The starting design is a nanobody that sits against a strand-rich face of UPF0235 protein DRJ52_04090, from a Thermoprotei archaeon.

Target: MANYLIEDRDGVFLKVMVKSRAKANRIVGVEGDYLVVEIAAPPTAGRANTELLKFLRKELGVSQIAIIRGMRSRDKILFLRDADPAKVREAIEKILGESS

Starting design: QVQLQESGGGLVQAGGSLRLSCAASGSTSYILYAGWYRQAPGKQREFVAISFAGASDYAGSVKGRFTISRDNAKNTVYLQMNSLEPEDTAVYYCNVNIAGRSYWGQGTQVTVSA

Computed backbone of the complex, before any changes:
């Protein structure tokens, strides 16, 4: 089930699938091994990427996120430096439980 | 002053295999993530494979044929390339992230003949 979150000793990797041009920023579900995230920004000129990182910092309570794969793809791998895996997992599961 | 040395490229017939290596020297920190990219003549550099925290991901065009792996004791990243096709012909670059800094190799040529 939870293959979208991979623990590392320095933080957390997240596998996300971004759906751009949405009406609002939302964590909406899981498809395969990816957490599906809707972003209210166009995919051009890195705007969706900027909005994604801003949204996830706030939503997951983390300070340092980078895209390590998928700068120009909807399928992305993010690294959340210094993030607590248990807290990130709990936050995502709460959001998904409330949305189901 | 991290240095990356790629090796293992060369000429191979379609259907054949090659194993690329990328050895990192000049750092005692572990590799956070590492990957392979490639650039064919007249094309943009494209993603091939990435290894992170015991997991991996691949470009769709190589999935099932290529396997990325690491030997952390040797600070070396490998790309096993099987069932090679002429369209795999490119210069292959390794990319590693050590302590938040990204490093690139000089590239190794892979040529796949029909």
């Amino acid at each position: 089930m939870a293959n979208y979150l991979i623990e590392d000793r320095d933080g957390v990797f997240l596998k996300v699938m971004v759906k751009s041009r949405a009406k609002a920023n939302r964590i909406v579900g899981v498809e395969g091994d990816y957490l599906v995230v809707e972003i209210a920004a166009p995919p051009t000129a890195g705007r969706a990427n900027t909005e994604l990182l801003k949204f996830l910092r706030k939503e997951l309570g983390v300070s340092q996120i980078a895209i390590i794969r998928g700068m120009r793809s909807r399928d992305k791998i993010l690294f959340l430096r210094d993030a607590d895996p248990a807290k990130v997992r709990e936050a995502i599961e709460k959001i998904l439980g409330e949305s189901s | 002053q991290v240095q990356l040395q790629e090796s293992g490229g060369g000429l191979v017939q379609a259907g054949g295999s090659l194993r690329l290596s990328c050895a990192a020297s000049g750092s005692t920190s572990y590799i956070l993530y590492a990957g392979w990219y490639r650039q064919a003549p007249g094309k943009q550099r494209e993603f091939v494979a990435i290894s992170f925290a015991g997991a991996s991901d691949y470009a769709g065009s190589v999935k099932g044929r290529f396997t990325i792996s690491r030997d952390n004791a040797k600070n070396t990243v490998y790309l096993q390339m099987n069932s090679l096709e002429p369209e795999d012909t490119a210069v292959y670059y390794c990319n590693v992230n050590i302590a938040g800094r990204s490093y690139w190799g000089q590239g190794t040529q892979v040529t796949v003949s029909a």

Numbering is sequential along each chain. In the binder's CDR1, Tyr30 reaches a target loop, Leu32 rests on target Phe13 and Phe79, and Tyr33 on target Ile68. In CDR2, Ile50, Phe52 and Ala53 together cover target Ile6, Phe13, Ile68, Arg69 and Ile77. Binder Asp57 forms a salt bridge with target Arg69, which framework Phe47 also touches.

All structures here, and all verdicts on whether binding rises, falls or holds, come from computation rather than measurement. Each candidate edits the template, the best design so far, and is compared with it.

Binder Tyr30 hydrogen-bonds to target Asp8 and Asp10 and lies against Arg9. What does Tyr30Asp do?

Prediction: Binding is weaker, and the template stays. Asp30 forms a salt bridge with Arg9 but gives up both hydrogen bonds. A carboxylate is probably a poor partner for a patch with two acids of its own.

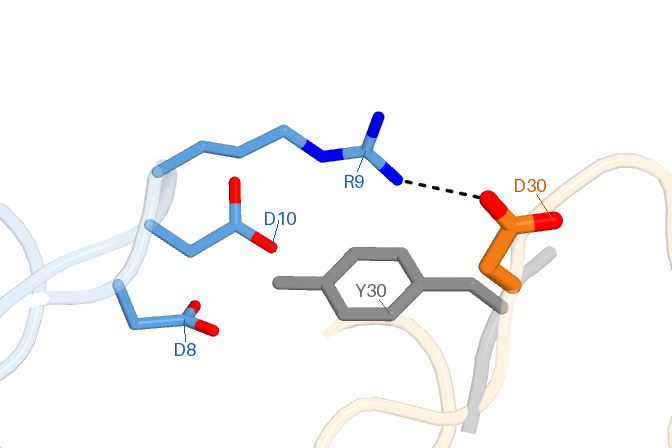
Tyr30Asp beside target Asp8, Arg9 and Asp10, with the old side chain gray, the new one orange and target residues blue. Dashes in these pictures mark polar contacts in a single prediction; the text goes by what most predictions agree on, which may be fewer bonds.

Binder Tyr30 bonds to those two acids, Tyr33 touches target Ile68, and Asp57 meets target Arg69 and Ile77. What follows from combining Tyr30Phe, Tyr33Pro and Asp57Trp?

Prediction: The effect is strongly negative, and no reliable binding pose emerges. The edits remove a hydrogen-bonding hydroxyl, an aromatic ring and a charge at once, so the blame cannot be apportioned.

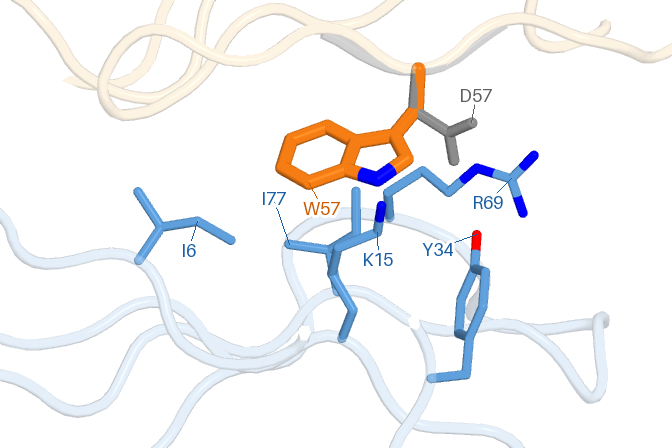
Asp57Trp, overlaid on the template's pose, near target Tyr34, Arg69 and Ile77.

Binder Tyr30 faces the acidic patch, Leu32 lies on target Phe13 and Phe79, and Ser102 in CDR3 has no lasting contact. How do Tyr30Arg, Leu32Ile and Ser102Asn fare together?

Prediction: Binding is stronger, and this becomes the template. Arg30 forms salt bridges with target Asp8 and Asp10, though it lies against the like-charged Arg9. Ile32 touches target Asp10 and Phe79, while Asn102 remains unengaged. Binder Tyr33 also gains target Phe79, and the Ala99 backbone bonds to target Arg81. Charge pairing is a plausible cause, but no edit is tested alone.

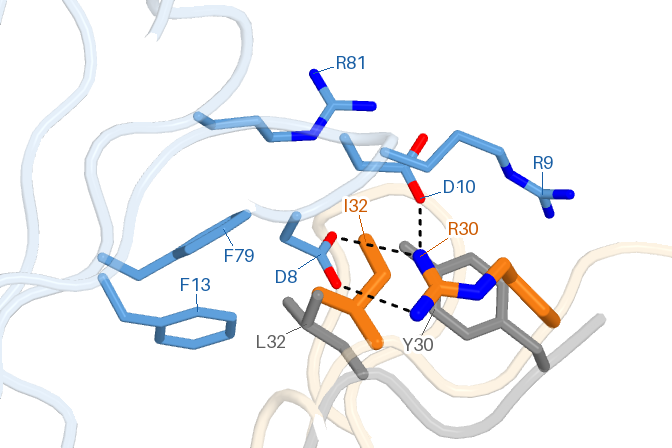
Tyr30Arg and Leu32Ile with target Asp8, Arg9, Asp10, Phe13 and Phe79.

Binder Gly100, in CDR3, only grazes target Arg81. What happens with Gly100Tyr?

Prediction: The effect is positive, and Tyr100 joins the template. Its ring lies against target Asp10, Phe79 and Arg81, and it hydrogen-bonds to Asp82 and the Asp10 backbone. The bond from binder Ala99 disappears, but covering surface that glycine left bare appears to outweigh that loss.

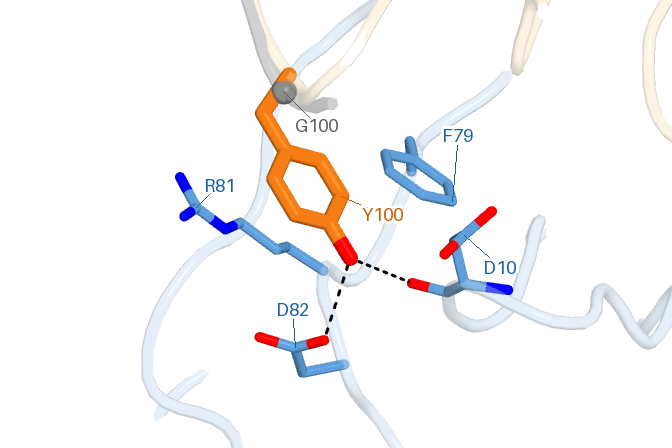
Gly100Tyr among target Asp10, Phe79, Arg81 and Asp82.

Binder Ile32 touches target Asp10 and Phe79, and Ala53 touches target Phe13. What comes of Ile32Leu with Ala53Gly?

Prediction: Binding strengthens, and both edits enter the template. Leu32 again spans target Phe13 and Phe79, while Gly53 just brushes Ile6 and Phe13. Binder Phe52 now reaches target Lys15, Ala55 reaches Ile6, and Asp57 hydrogen-bonds to target Tyr34. Binder Tyr33 loses target Phe79, and Tyr100 loses target Asp10. Removing a methyl group may let CDR2 settle closer, although the restored leucine could matter as much.

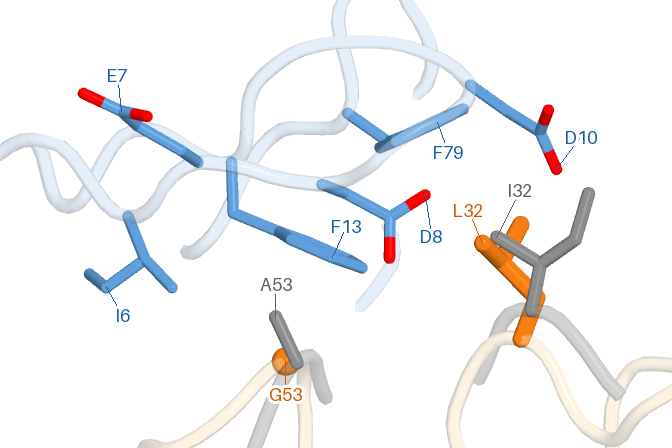
Ile32Leu and Ala53Gly near target Ile6, Asp10, Phe13 and Phe79.

Binder Phe52 nestles among target Ile6, Phe13, Lys15 and Ile77. What is the effect of Phe52Asn?

Prediction: Binding is much weaker, with no dependable pose. A small polar amide probably cannot replace a ring that covers so much nonpolar surface. Phe52 stays.

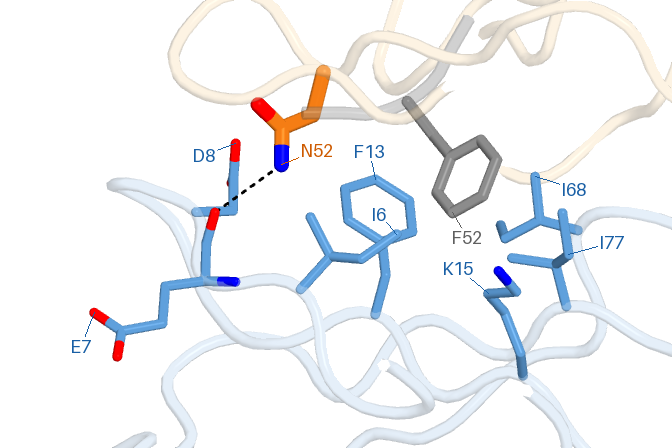
Phe52Asn with target Ile6, Phe13, Lys15 and Ile77.

Binder Arg30 pairs with target Asp8 and Asp10, and Leu32 spans target Phe13 and Phe79. What do Arg30Asp and Leu32Val yield?

Prediction: The effect is negative, so neither is kept. Asp30 has only a salt bridge to target Arg9, and the shorter Val32 touches Asp10 and Phe79 but misses Phe13. Binder Ala55 and Asp57 lose target Ile6 and Tyr34, respectively, though Tyr100 bonds to target Asp82. The result agrees with the earlier aspartate at position 30, but valine may contribute.

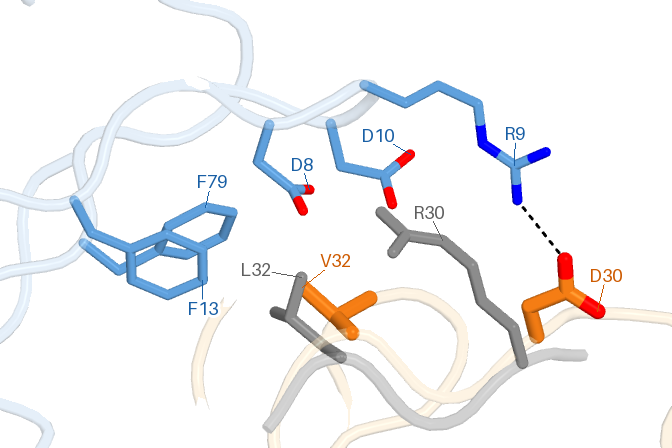
Arg30Asp and Leu32Val beside target Asp8, Arg9, Asp10, Phe13 and Phe79.

Binder Asp57 hydrogen-bonds to target Tyr34 and pairs with Arg69. How does Asp57Thr compare?

Prediction: Binding falls sharply, and Asp57 is retained. Thr57 makes neither interaction and merely skims target Lys15. The pose shifts, taking binder Tyr33 off target Phe13 and Ile68, and ending Arg30's packing against target Arg9. The carboxylate seems to help position the whole binder.

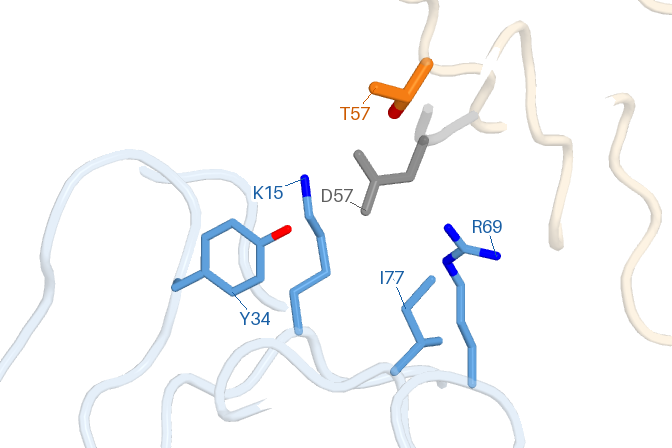
Asp57Thr near target Lys15, Tyr34, Arg69 and Ile77.

Binder Phe52 still contacts target Ile6, Phe13, Lys15 and Ile77. What does Phe52Gln do there?

Prediction: The effect is strongly negative, and the pose is again unresolved. Glutamine is longer than asparagine but still polar, suggesting that extra reach cannot substitute for the nonpolar ring.

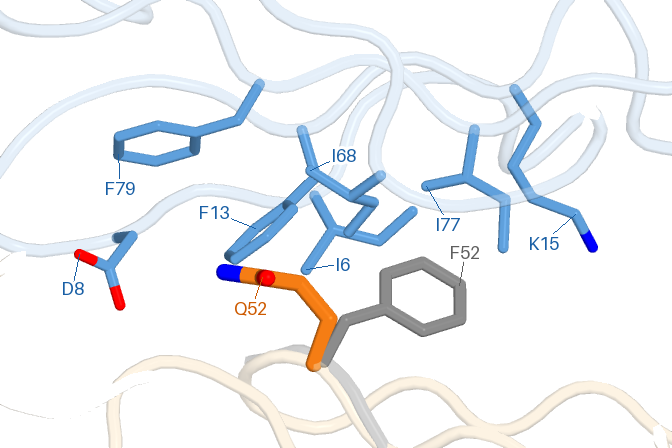
Phe52Gln, overlaid on the template's pose, among target Ile6, Phe13, Lys15 and Ile77.

Binder Ile50 lies against target Ile68 and Arg69. What about Ile50Leu?

Prediction: Binding is essentially unchanged, and the template keeps Ile50. Leucine makes the same contacts, so this spot apparently accepts either branching pattern. Binder Asp57 trades its hydrogen bond to target Tyr34 for contact with Ile77.

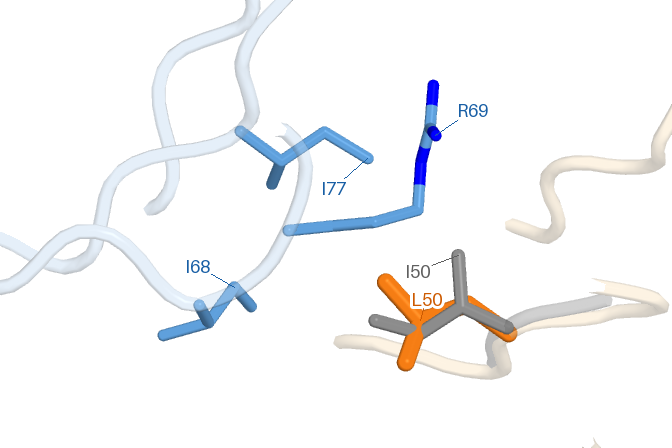
Ile50Leu with target Ile68, Arg69 and Ile77.

Binder Leu32 rests on the rings of target Phe13 and Phe79. What results from Leu32Glu?

Prediction: Binding weakens, so Leu32 remains. Glu32 forms a salt bridge with target Arg81, but leaves both rings and comes close to the like-charged Asp10. The new ion pair probably cannot repay the lost packing and the repulsion.

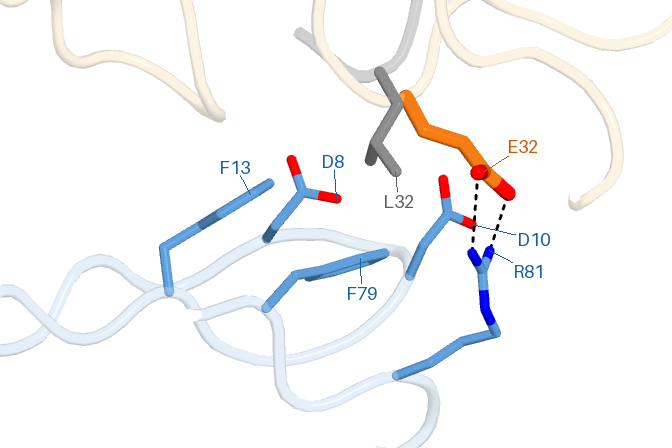
Leu32Glu among target Asp10, Phe13, Phe79 and Arg81.

Binder Ala55, in CDR2, sets its methyl group against target Ile6. What does Ala55Gly change?

Prediction: The effect is negative, and the edit is dropped. Gly55 holds no lasting contact, and binder Asp57 loses target Tyr34, although Phe52 gains target Ile68. The methyl's packing may count, or glycine may loosen the loop.

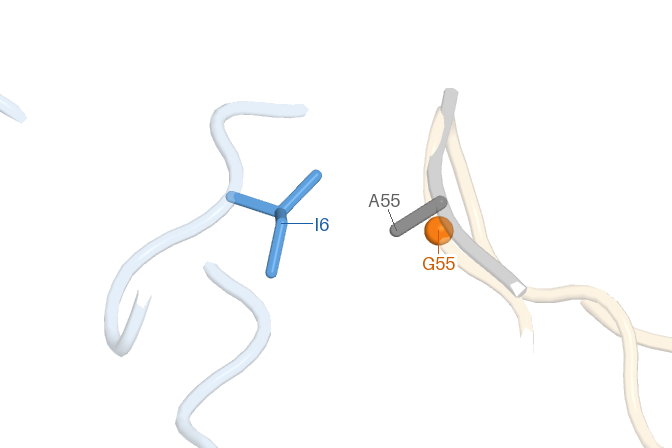
Ala55Gly beside target Ile6.

Binder Tyr33 now covers target Phe13 and Ile68, Phe52 sits in its nonpolar patch, and Asp57 holds target Tyr34 and Arg69. How does the set Tyr33Phe, Phe52Trp and Asp57Asn fare?

Prediction: Binding is far weaker, and no pose can be trusted. Each edit preserves some resemblance, yet together they remove a hydroxyl, enlarge a ring and erase a charge. Which matters most is unknown.

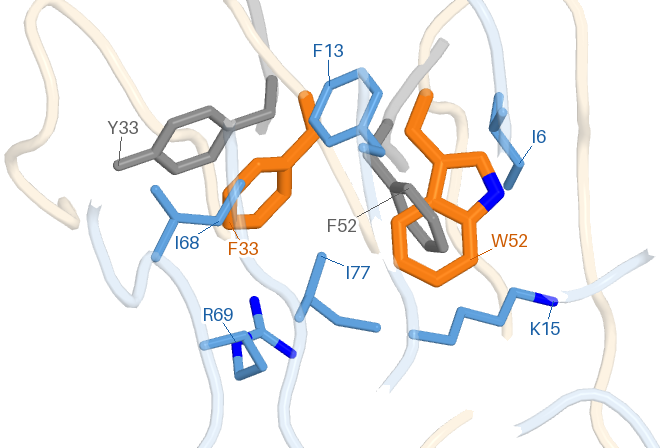
Tyr33Phe and Phe52Trp with target Ile6, Phe13, Lys15, Ile68 and Ile77.

Binder Leu32, Tyr33 and Phe52 all touch target Phe13, along with Phe79, Ile68 and Ile77, respectively. What follows from Leu32Val, Tyr33Gly and Phe52Thr?

Prediction: The effect is heavily negative, with no convincing pose. All three side chains shrink, which probably strips away much of the interface's nonpolar core.

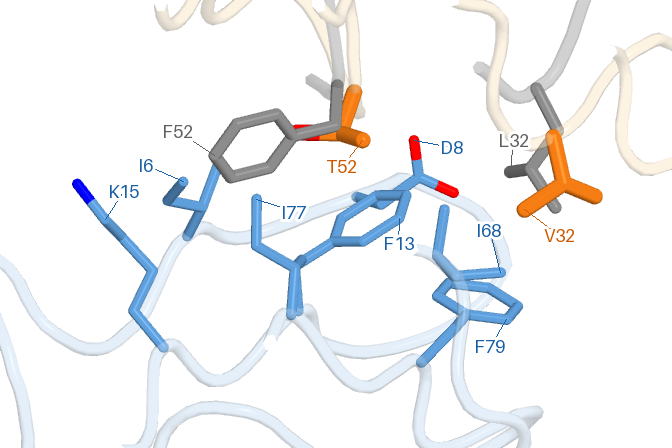
Leu32Val and Phe52Thr near target Ile6, Phe13, Ile77 and Phe79.

Binder Tyr33 lies on target Phe13 and Ile68, while Asp57 bonds to target Tyr34 and Arg69. What do Tyr33Ile and Asp57Tyr do together?

Prediction: Binding drops steeply, and the pose is uncertain. Losing the carboxylate could suffice, given the threonine result, but losing the ring at position 33 may add to the damage.

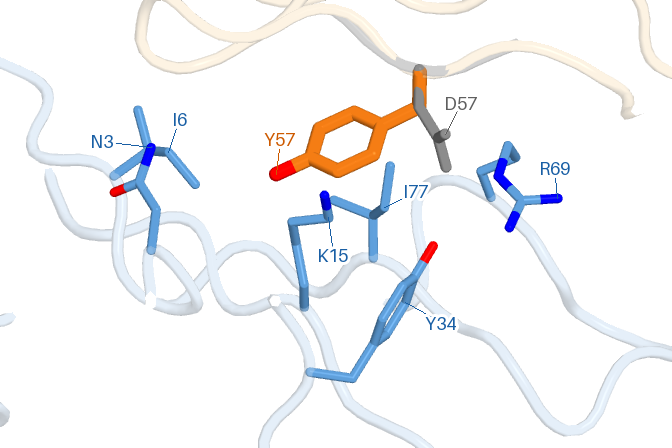
Asp57Tyr, overlaid on the template's pose, near target Lys15, Tyr34, Arg69 and Ile77.

Binder Arg30 bridges target Asp8 and Asp10, and Phe52 contacts target Ile6, Phe13, Lys15 and Ile77. What is the outcome of Arg30His with Phe52Ile?

Prediction: Binding is much weaker, and the template stands. His30 hydrogen-bonds to target Asp8 and touches Arg9, but forms no salt bridge. Ile52 keeps only Phe13 and Ile77, and binder Ile50 loses target Ile68. Reduced charge pairing and reduced coverage may both contribute.

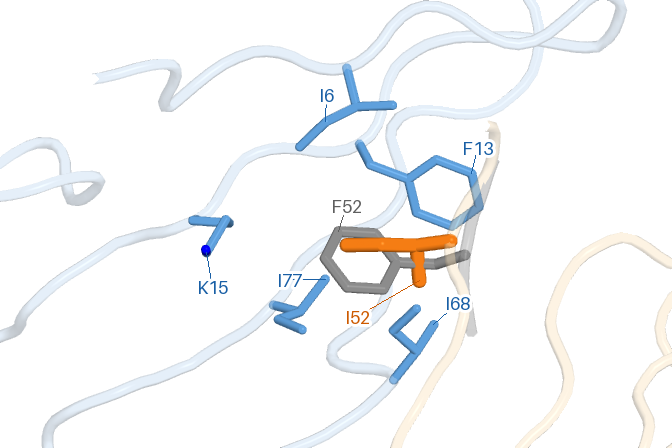
Phe52Ile among target Ile6, Phe13, Lys15, Ile68 and Ile77.

Binder Tyr33 lays its ring on target Phe13 and Ile68. How does Tyr33His compare?

Prediction: The effect is about neutral, and Tyr33 stays. Histidine keeps both contacts, so a smaller flat ring seems adequate. Binder Asp57 loses its salt bridge to target Arg69, and the contacts do not explain why this costs so little.

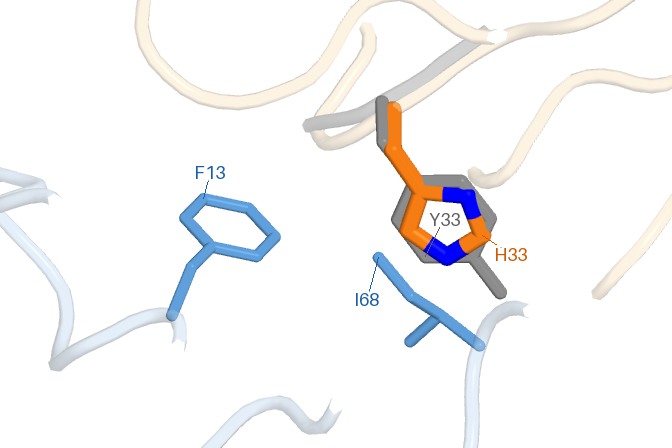
Tyr33His beside target Phe13 and Ile68.

Binder Arg30 pairs with target Asp8 and Asp10, and Leu32 touches target Phe13 and Phe79. What comes of Arg30Gln with Leu32Phe?

Prediction: The effect is strongly negative, and neither edit is adopted. Gln30 makes no lasting contact. Phe32 keeps both target rings, but binder Tyr33 loses Phe13. The missing salt bridges are a likely cause, though crowding by the larger ring is also possible.

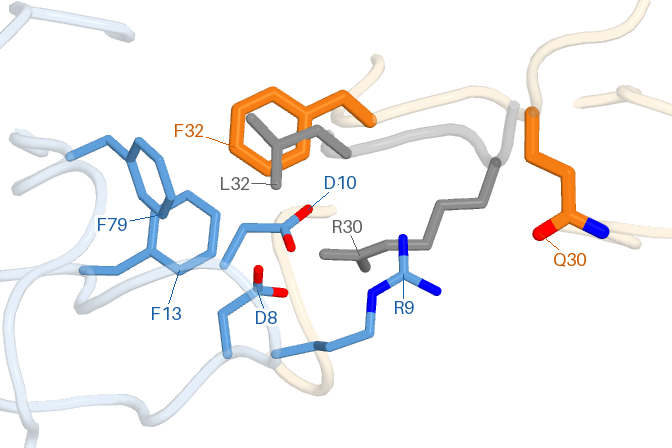
Arg30Gln and Leu32Phe with target Asp8, Arg9, Asp10, Phe13 and Phe79.

The best design overall is the template reached through Ile32Leu and Ala53Gly. It differs from the start by Tyr30Arg, Ala53Gly, Gly100Tyr and Ser102Asn. Its predicted binding is far stronger than the starting design's, and its interface is modelled with confidence.

Final design: QVQLQESGGGLVQAGGSLRLSCAASGSTSRILYAGWYRQAPGKQREFVAISFGGASDYAGSVKGRFTISRDNAKNTVYLQMNSLEPEDTAVYYCNVNIAYRNYWGQGTQVTVSA

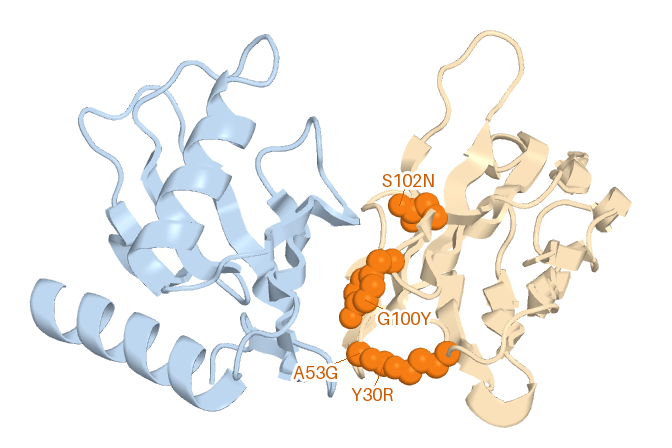
The whole final complex, with the target pale blue, the binder pale orange and side chains that differ from the start as orange spheres.

Against this target, the predictions favor nonpolar packing on the strands, flanked by well-matched charges. The core uses binder Phe52 over target Ile6, Phe13 and Ile77, Leu32 across target Phe13 and Phe79, and tyrosine or histidine at position 33. Isoleucine or leucine suits position 50, alanine beats glycine at 55, and tyrosine at 100 usefully covers target Phe79 and Arg81. At the flanks, they favor Arg30 facing target Asp8 and Asp10, and Asp57 near target Tyr34 and Arg69. Arg30 and Gly53 arrive only alongside other edits, so their individual worth is less certain.

The predictions argue against polar replacements for Phe52, removing the carboxylate at 57, and placing acids at 30 or 32, where a new salt bridge does not make up for what is lost.